Engineer: A tryptophan near the target's C-terminal end stands out in this site, among hydrophobic helix faces and several arginines. The target is the addiction module toxin RelE from Eubacteriales, and the binder is a 76-residue helical miniprotein.

Target: MVDGGQSGGSRPICRRLSQASFRIYRGKRGDAMMRTIKIYVPPGQPGPLLEFLPTLDEKLRRKLLQQIVRLSQIHLCDLKEPHFKHFVLEKYNQLYELREKNKVLARIIFTIRDGDIILLAPFIKRQPRDTMKALEQSLKMLADIRDAPEFAVNMKWEEYL

Starting binder: MSEYERLADRLIERFVEILEANPDDLVLAFRLIKAVLRREFPGIRDENSFEVFAFHYFLVAVDEYFRRRRRRRRRR

Analyst: That is the target's Trp157, which lies against the binder's third helix. All structures and changes in binding here are computed, not measured. Each variant is compared with the incumbent, the best design so far.

Engineer: What does I44M/V60S/R67M do?

Analyst: It ranks about the same, so the starting design stays. The pose shifts, and the binder's loop residue 44 trades the target's Ile24 for Tyr25 and Lys28. Ser60 gives up most of valine's packing on the target's Arg16 and Leu17, while Met67 makes no lasting contact. Gains and losses may cancel.

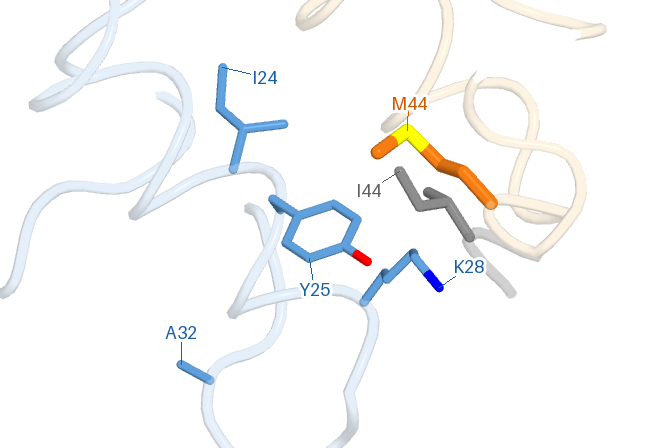
Binder substitution I44M beside the target's Ile24, Tyr25 and Lys28, with the old side chain gray, the new one orange and target residues blue. Each close-up shows one of several predicted models, with close polar atoms joined by dashes; the discussion ignores those that don't recur across predictions.

Engineer: And N48Y alone?

Analyst: It is predicted to diminish binding and is dropped. The binder's Asn48 hydrogen-bonds to the target's Thr36; tyrosine packs there instead and bonds to the backbone of Ile37. Meanwhile the binder's Leu26 and Val27 leave the target's Leu161, so fitting the ring may cost packing elsewhere.

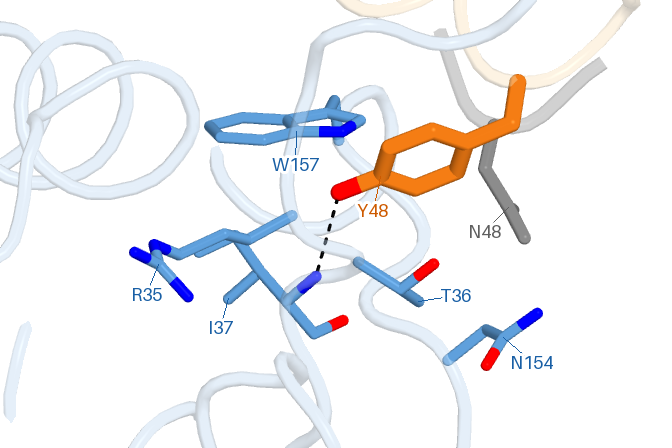
N48Y with the target's Thr36, Ile37 and Asn154.

Engineer: How does R31A/H56L/D63Q fare?

Analyst: Far worse in the ranking, with no reliable placement on the target. It removes the binder's Arg31 and Asp63, which form salt bridges with the target's Glu158 and Arg62, and replaces His56, which rests on the target's Leu17 and Val69. Lost charge pairing is a plausible cause, though no substitution is isolated.

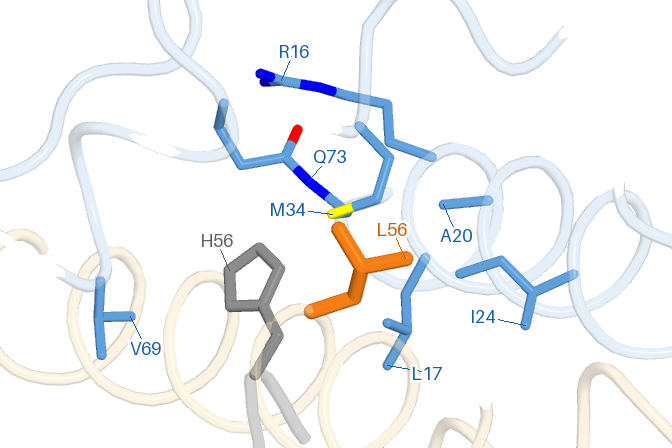
H56L among the target's Leu17, Val69 and Gln73.

Engineer: What about D9N/E13M/F55L?

Analyst: Predicted binding diminishes sharply. The binder's Phe55 spans the target's Leu65, Val69, Trp157 and Leu161, whereas leucine reaches only Val69 and Trp157. In the first helix, Asn9 keeps aspartate's hydrogen bond to the target's Cys14 backbone, and binder position 13 stays marginal. That makes the underfilled hydrophobic pocket the likeliest explanation.

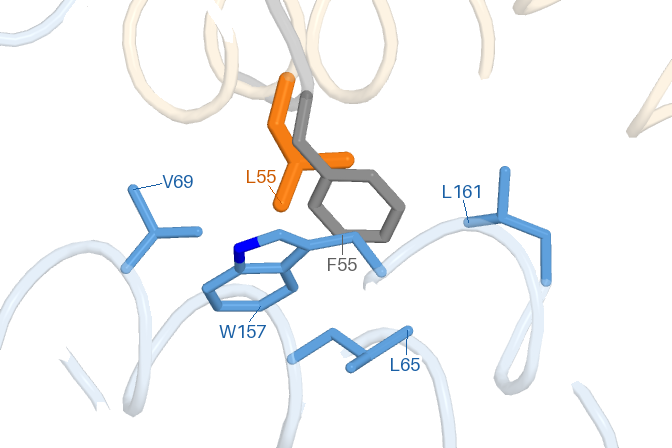
F55L facing the target's Leu65, Val69, Trp157 and Leu161.

Engineer: What happens with F66I?

Analyst: It ranks better and becomes the incumbent. The binder's Phe66, on the third helix, packs against the target's Arg62, while isoleucine only grazes it. The contacts don't explain the gain, but the ring appears dispensable.

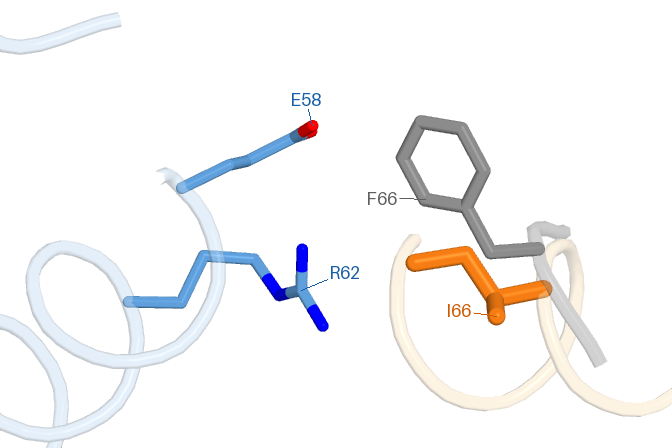
F66I near the target's Glu58 and Arg62.

Engineer: On that background, K34D/F55W/F58I?

Analyst: The variant ranks far worse, and its position on the target is uncertain. The binder's Lys34 pairs with the target's Glu158, which aspartate would repel. Tryptophan may overfill the pocket that Phe55 occupies, and isoleucine replaces the binder's Phe58 ring against the target's Leu161. Any of these could be responsible.

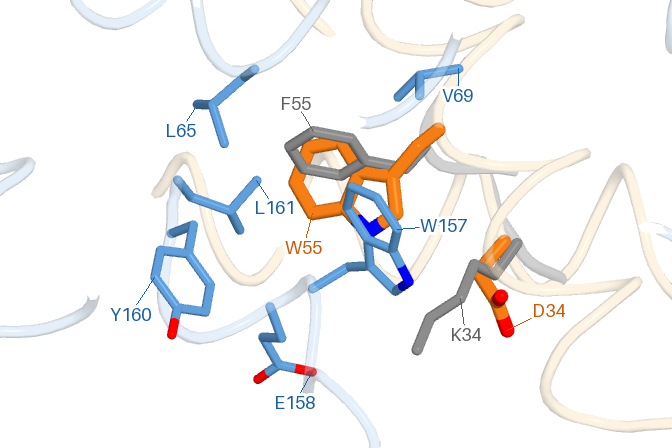
F55W and K34D, laid onto the earlier design's pose, with the target's Trp157, Glu158 and Leu161.

Engineer: And N48L/S49V/F58V?

Analyst: This is predicted to diminish binding greatly, leaving no dependable pose. In the incumbent, the binder's Asn48 hydrogen-bonds to the target's Asn154, which leucine's side chain cannot do. Binder Ser49 only brushes the target's Met34. Valine at 58 removes the ring against the target's Leu161, and both new valines are poor helix formers, which might add strain.

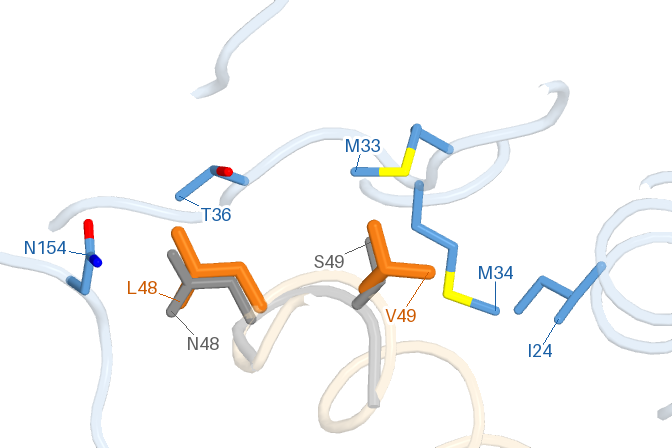
N48L and S49V, laid onto the earlier design's pose, near the target's Met34, Thr36 and Asn154.

Engineer: Where does Y4F/Y57M/V62A land?

Analyst: It is predicted to boost binding, and all three substitutions carry forward. The binder's Tyr4 packs on the target's Tyr25, whereas Phe4 just skims Ser18. Met57 keeps tyrosine's contact with the target's Leu17, and Ala62, like valine, hardly meets the target's Arg62. The binder's Phe55 gains the target's Tyr160, although the Lys34 salt bridge goes. Slightly better seating is possible, but the cause is unclear.

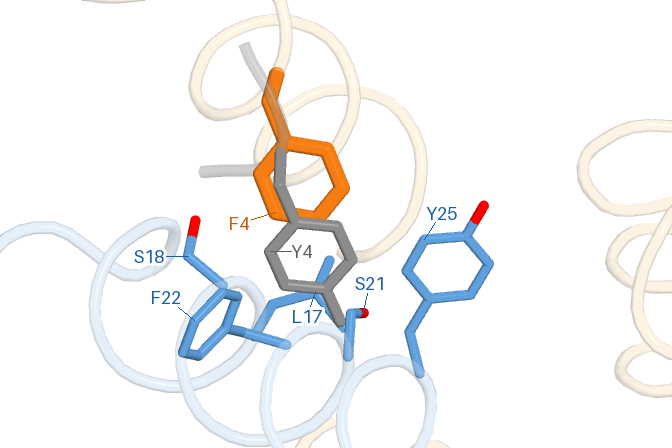
Y4F beside the target's Ser18, Phe22 and Tyr25.

Engineer: What does L26Y change?

Analyst: The ranking is essentially level, so the incumbent stays. Leucine and tyrosine at this spot on the binder's second helix both pack on the target's Leu161. Some contacts shift elsewhere, but the larger side chain offers no apparent advantage.

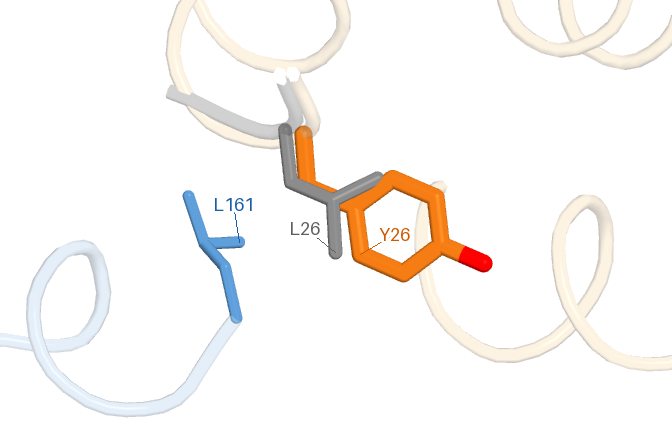
L26Y next to the target's Leu161.

Engineer: How about D9M/L59S/A62D?

Analyst: It ranks much worse. The pose moves, and Met9 loses aspartate's hydrogen bond to the target's Cys14 backbone. Serine cannot reproduce the packing of the binder's Leu59 on the target's Leu65 and Gln66. Binder Asp62 does form a salt bridge with the target's Arg62, but that seems too little to offset the losses.

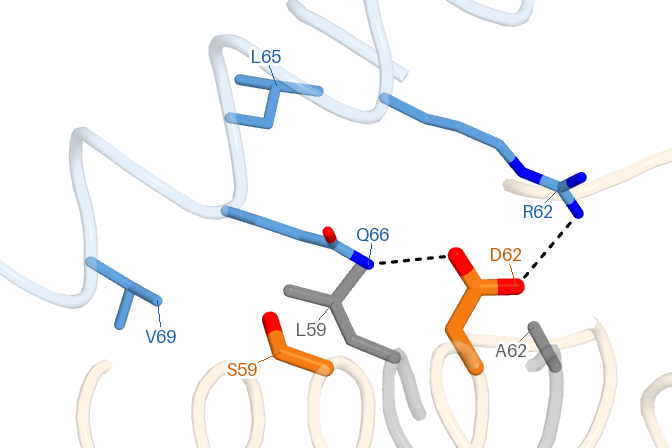
L59S and A62D facing the target's Arg62, Leu65 and Gln66.

Engineer: And E5K/F55I/E64Q?

Analyst: The prediction is greatly diminished binding. Of the target pocket around the binder's Phe55, isoleucine touches only Trp157. The binder's Lys5 and Gln64 also lose the glutamates' contacts with the target's Cys14 and Ile13, respectively. Blame is shared or uncertain, but a short, branched side chain again leaves this pocket partly empty.

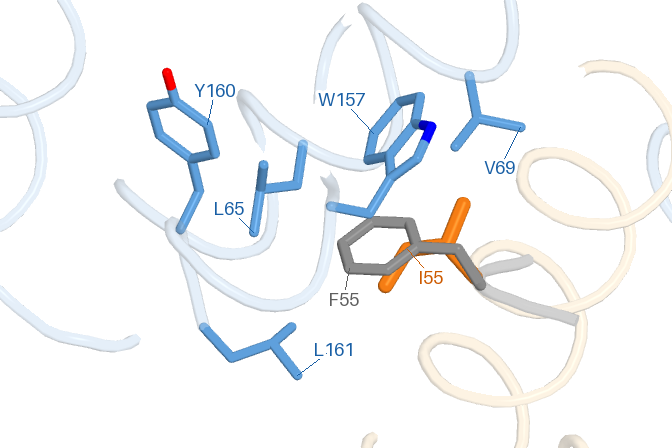
F55I with the target's Leu65, Val69, Trp157, Tyr160 and Leu161.

Engineer: What comes of D9Y/V52F/V60D?

Analyst: It ranks far worse, with no trustworthy binding arrangement. The binder's Val52 sits among the target's Met34, Val69 and Trp157, where phenylalanine may be too large. Tyr9 replaces the aspartate that bonds to the target's Cys14 backbone, and Asp60 puts a charge where valine packs on the target's Arg16. Their effects cannot be separated.

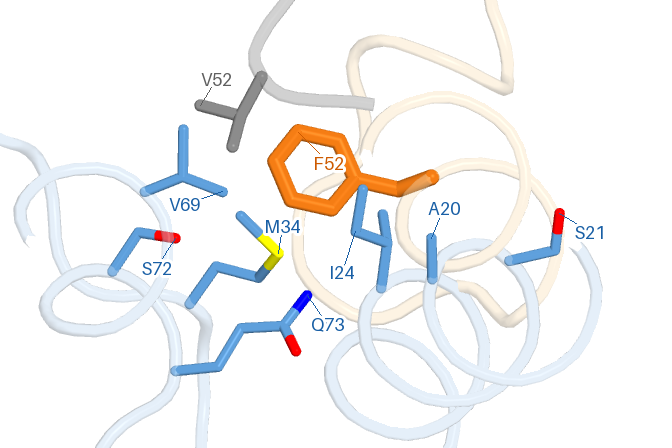
V52F, laid onto the earlier design's pose, among the target's Ile24, Met34 and Val69.

Engineer: Then N48Y/V52A/M57F?

Analyst: This one ranks worse and is set aside. The binder's Asn48, only lightly engaged in this incumbent, becomes a tyrosine that packs on the target's Thr36 and Trp157 and bonds to the Ile37 backbone. Ala52 loses the target's Val69, while Phe57 keeps methionine's contact with Leu17. N48Y also ranks worse alone, so it may contribute despite its added contacts.

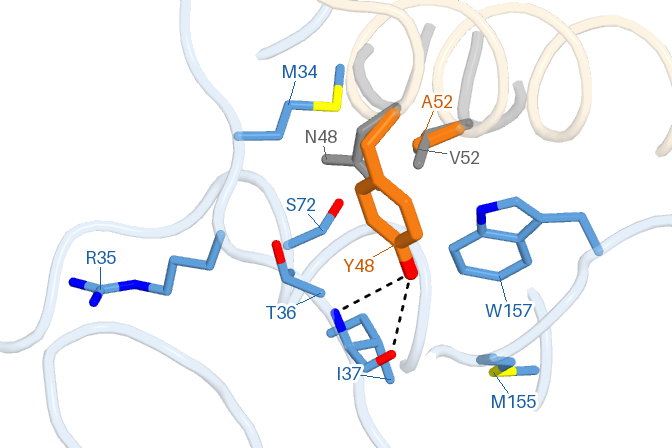
V52A and N48Y near the target's Met34, Thr36, Ile37 and Trp157.

Engineer: What about F30S/N48T/R71K?

Analyst: Binding is predicted to diminish steeply, and no convincing pose emerges. Serine removes the binder's Phe30 ring from the target's Glu158 and Leu161, which looks like the largest loss. The binder's Asn48 only skirts the target's Arg35 and Thr36, and Arg71 has no consistent partner, though neither substitution can be cleared.

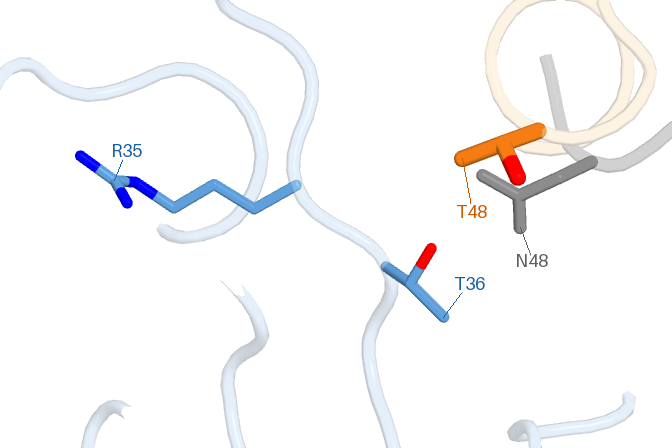
N48T beside the target's Arg35 and Thr36.

Engineer: How does V52T/F58Y/I66D do?

Analyst: It ranks better and takes over as incumbent. The binder's Thr52, close to valine in size, loses the target's Val69 but keeps Met34 and Trp157, and adds a hydrogen bond to that tryptophan. Tyr58 preserves a ring against the target's Leu161. Asp66 turns isoleucine's faint contact with the target's Arg62 into a salt bridge. Adding polar partners while keeping most packing probably helps, though no single substitution earns the credit.

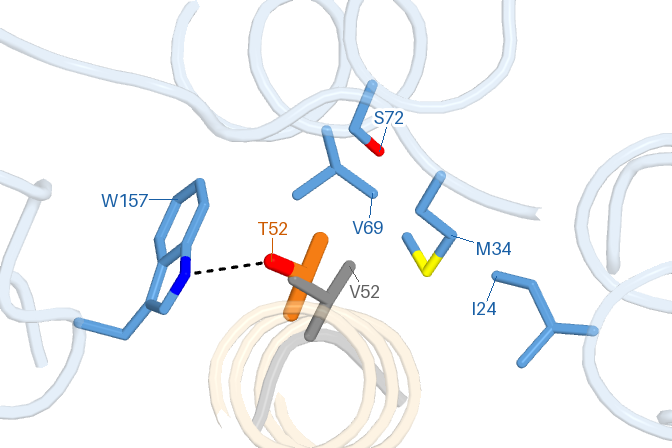
V52T with the target's Met34, Val69 and Trp157.

Engineer: And E3D/L26K/E51Q?

Analyst: Predicted binding is about unchanged, so these are not kept. Binder position 3 stays off the interface, and 51 only grazes the target's Trp157 either way. The pose shifts, but Lys26 still packs on the target's Leu161, presumably through its hydrocarbon stem, despite lying near the like-charged Arg61.

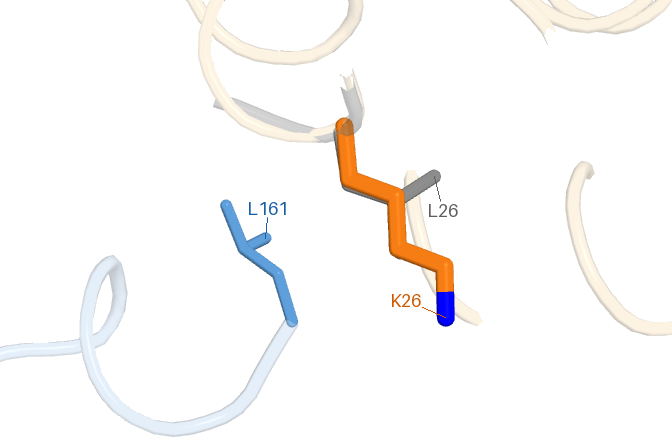
L26K against the target's Leu161.

Engineer: Which design is best overall?

Analyst: The one carrying Y4F/V52T/Y57M/F58Y/V62A/F66D. It ranks far better than the start, and its interface is predicted with confidence.

Final binder: MSEFERLADRLIERFVEILEANPDDLVLAFRLIKAVLRREFPGIRDENSFETFAFHMYLVAADEYDRRRRRRRRRR

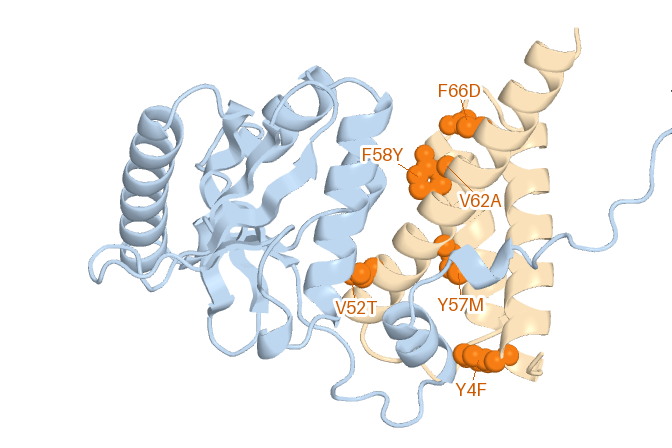
The final complex, with the target pale blue, the binder pale orange and side chains that differ from the start as orange spheres.

Engineer: So what does this target want from a binder?

Analyst: The predictions favor a hydrophobic center on the third helix. Binder Phe55 fills the pocket formed by the target's Leu65, Val69, Trp157, Tyr160 and Leu161, supported by Leu59 and by aromatic rings at 30 and 58. Position 52 suits a compact side chain, with threonine able to hydrogen-bond to the target's Trp157.

Around that center they favor complementary charges: binder Asp63 and Asp66 facing the target's Arg62, and binder Arg31 and Lys34 facing its Glu158. Binder Asp9 holds the target's backbone at Ile13 and Cys14, and asparagine is preferred at binder position 48. Position 26 is tolerant.

They disfavor tyrosine at 48. Less certainly, since these come only in combinations, they disfavor replacing Phe55, putting small or aliphatic residues at 30 or 58, shortening Leu59, and placing phenylalanine or alanine at 52.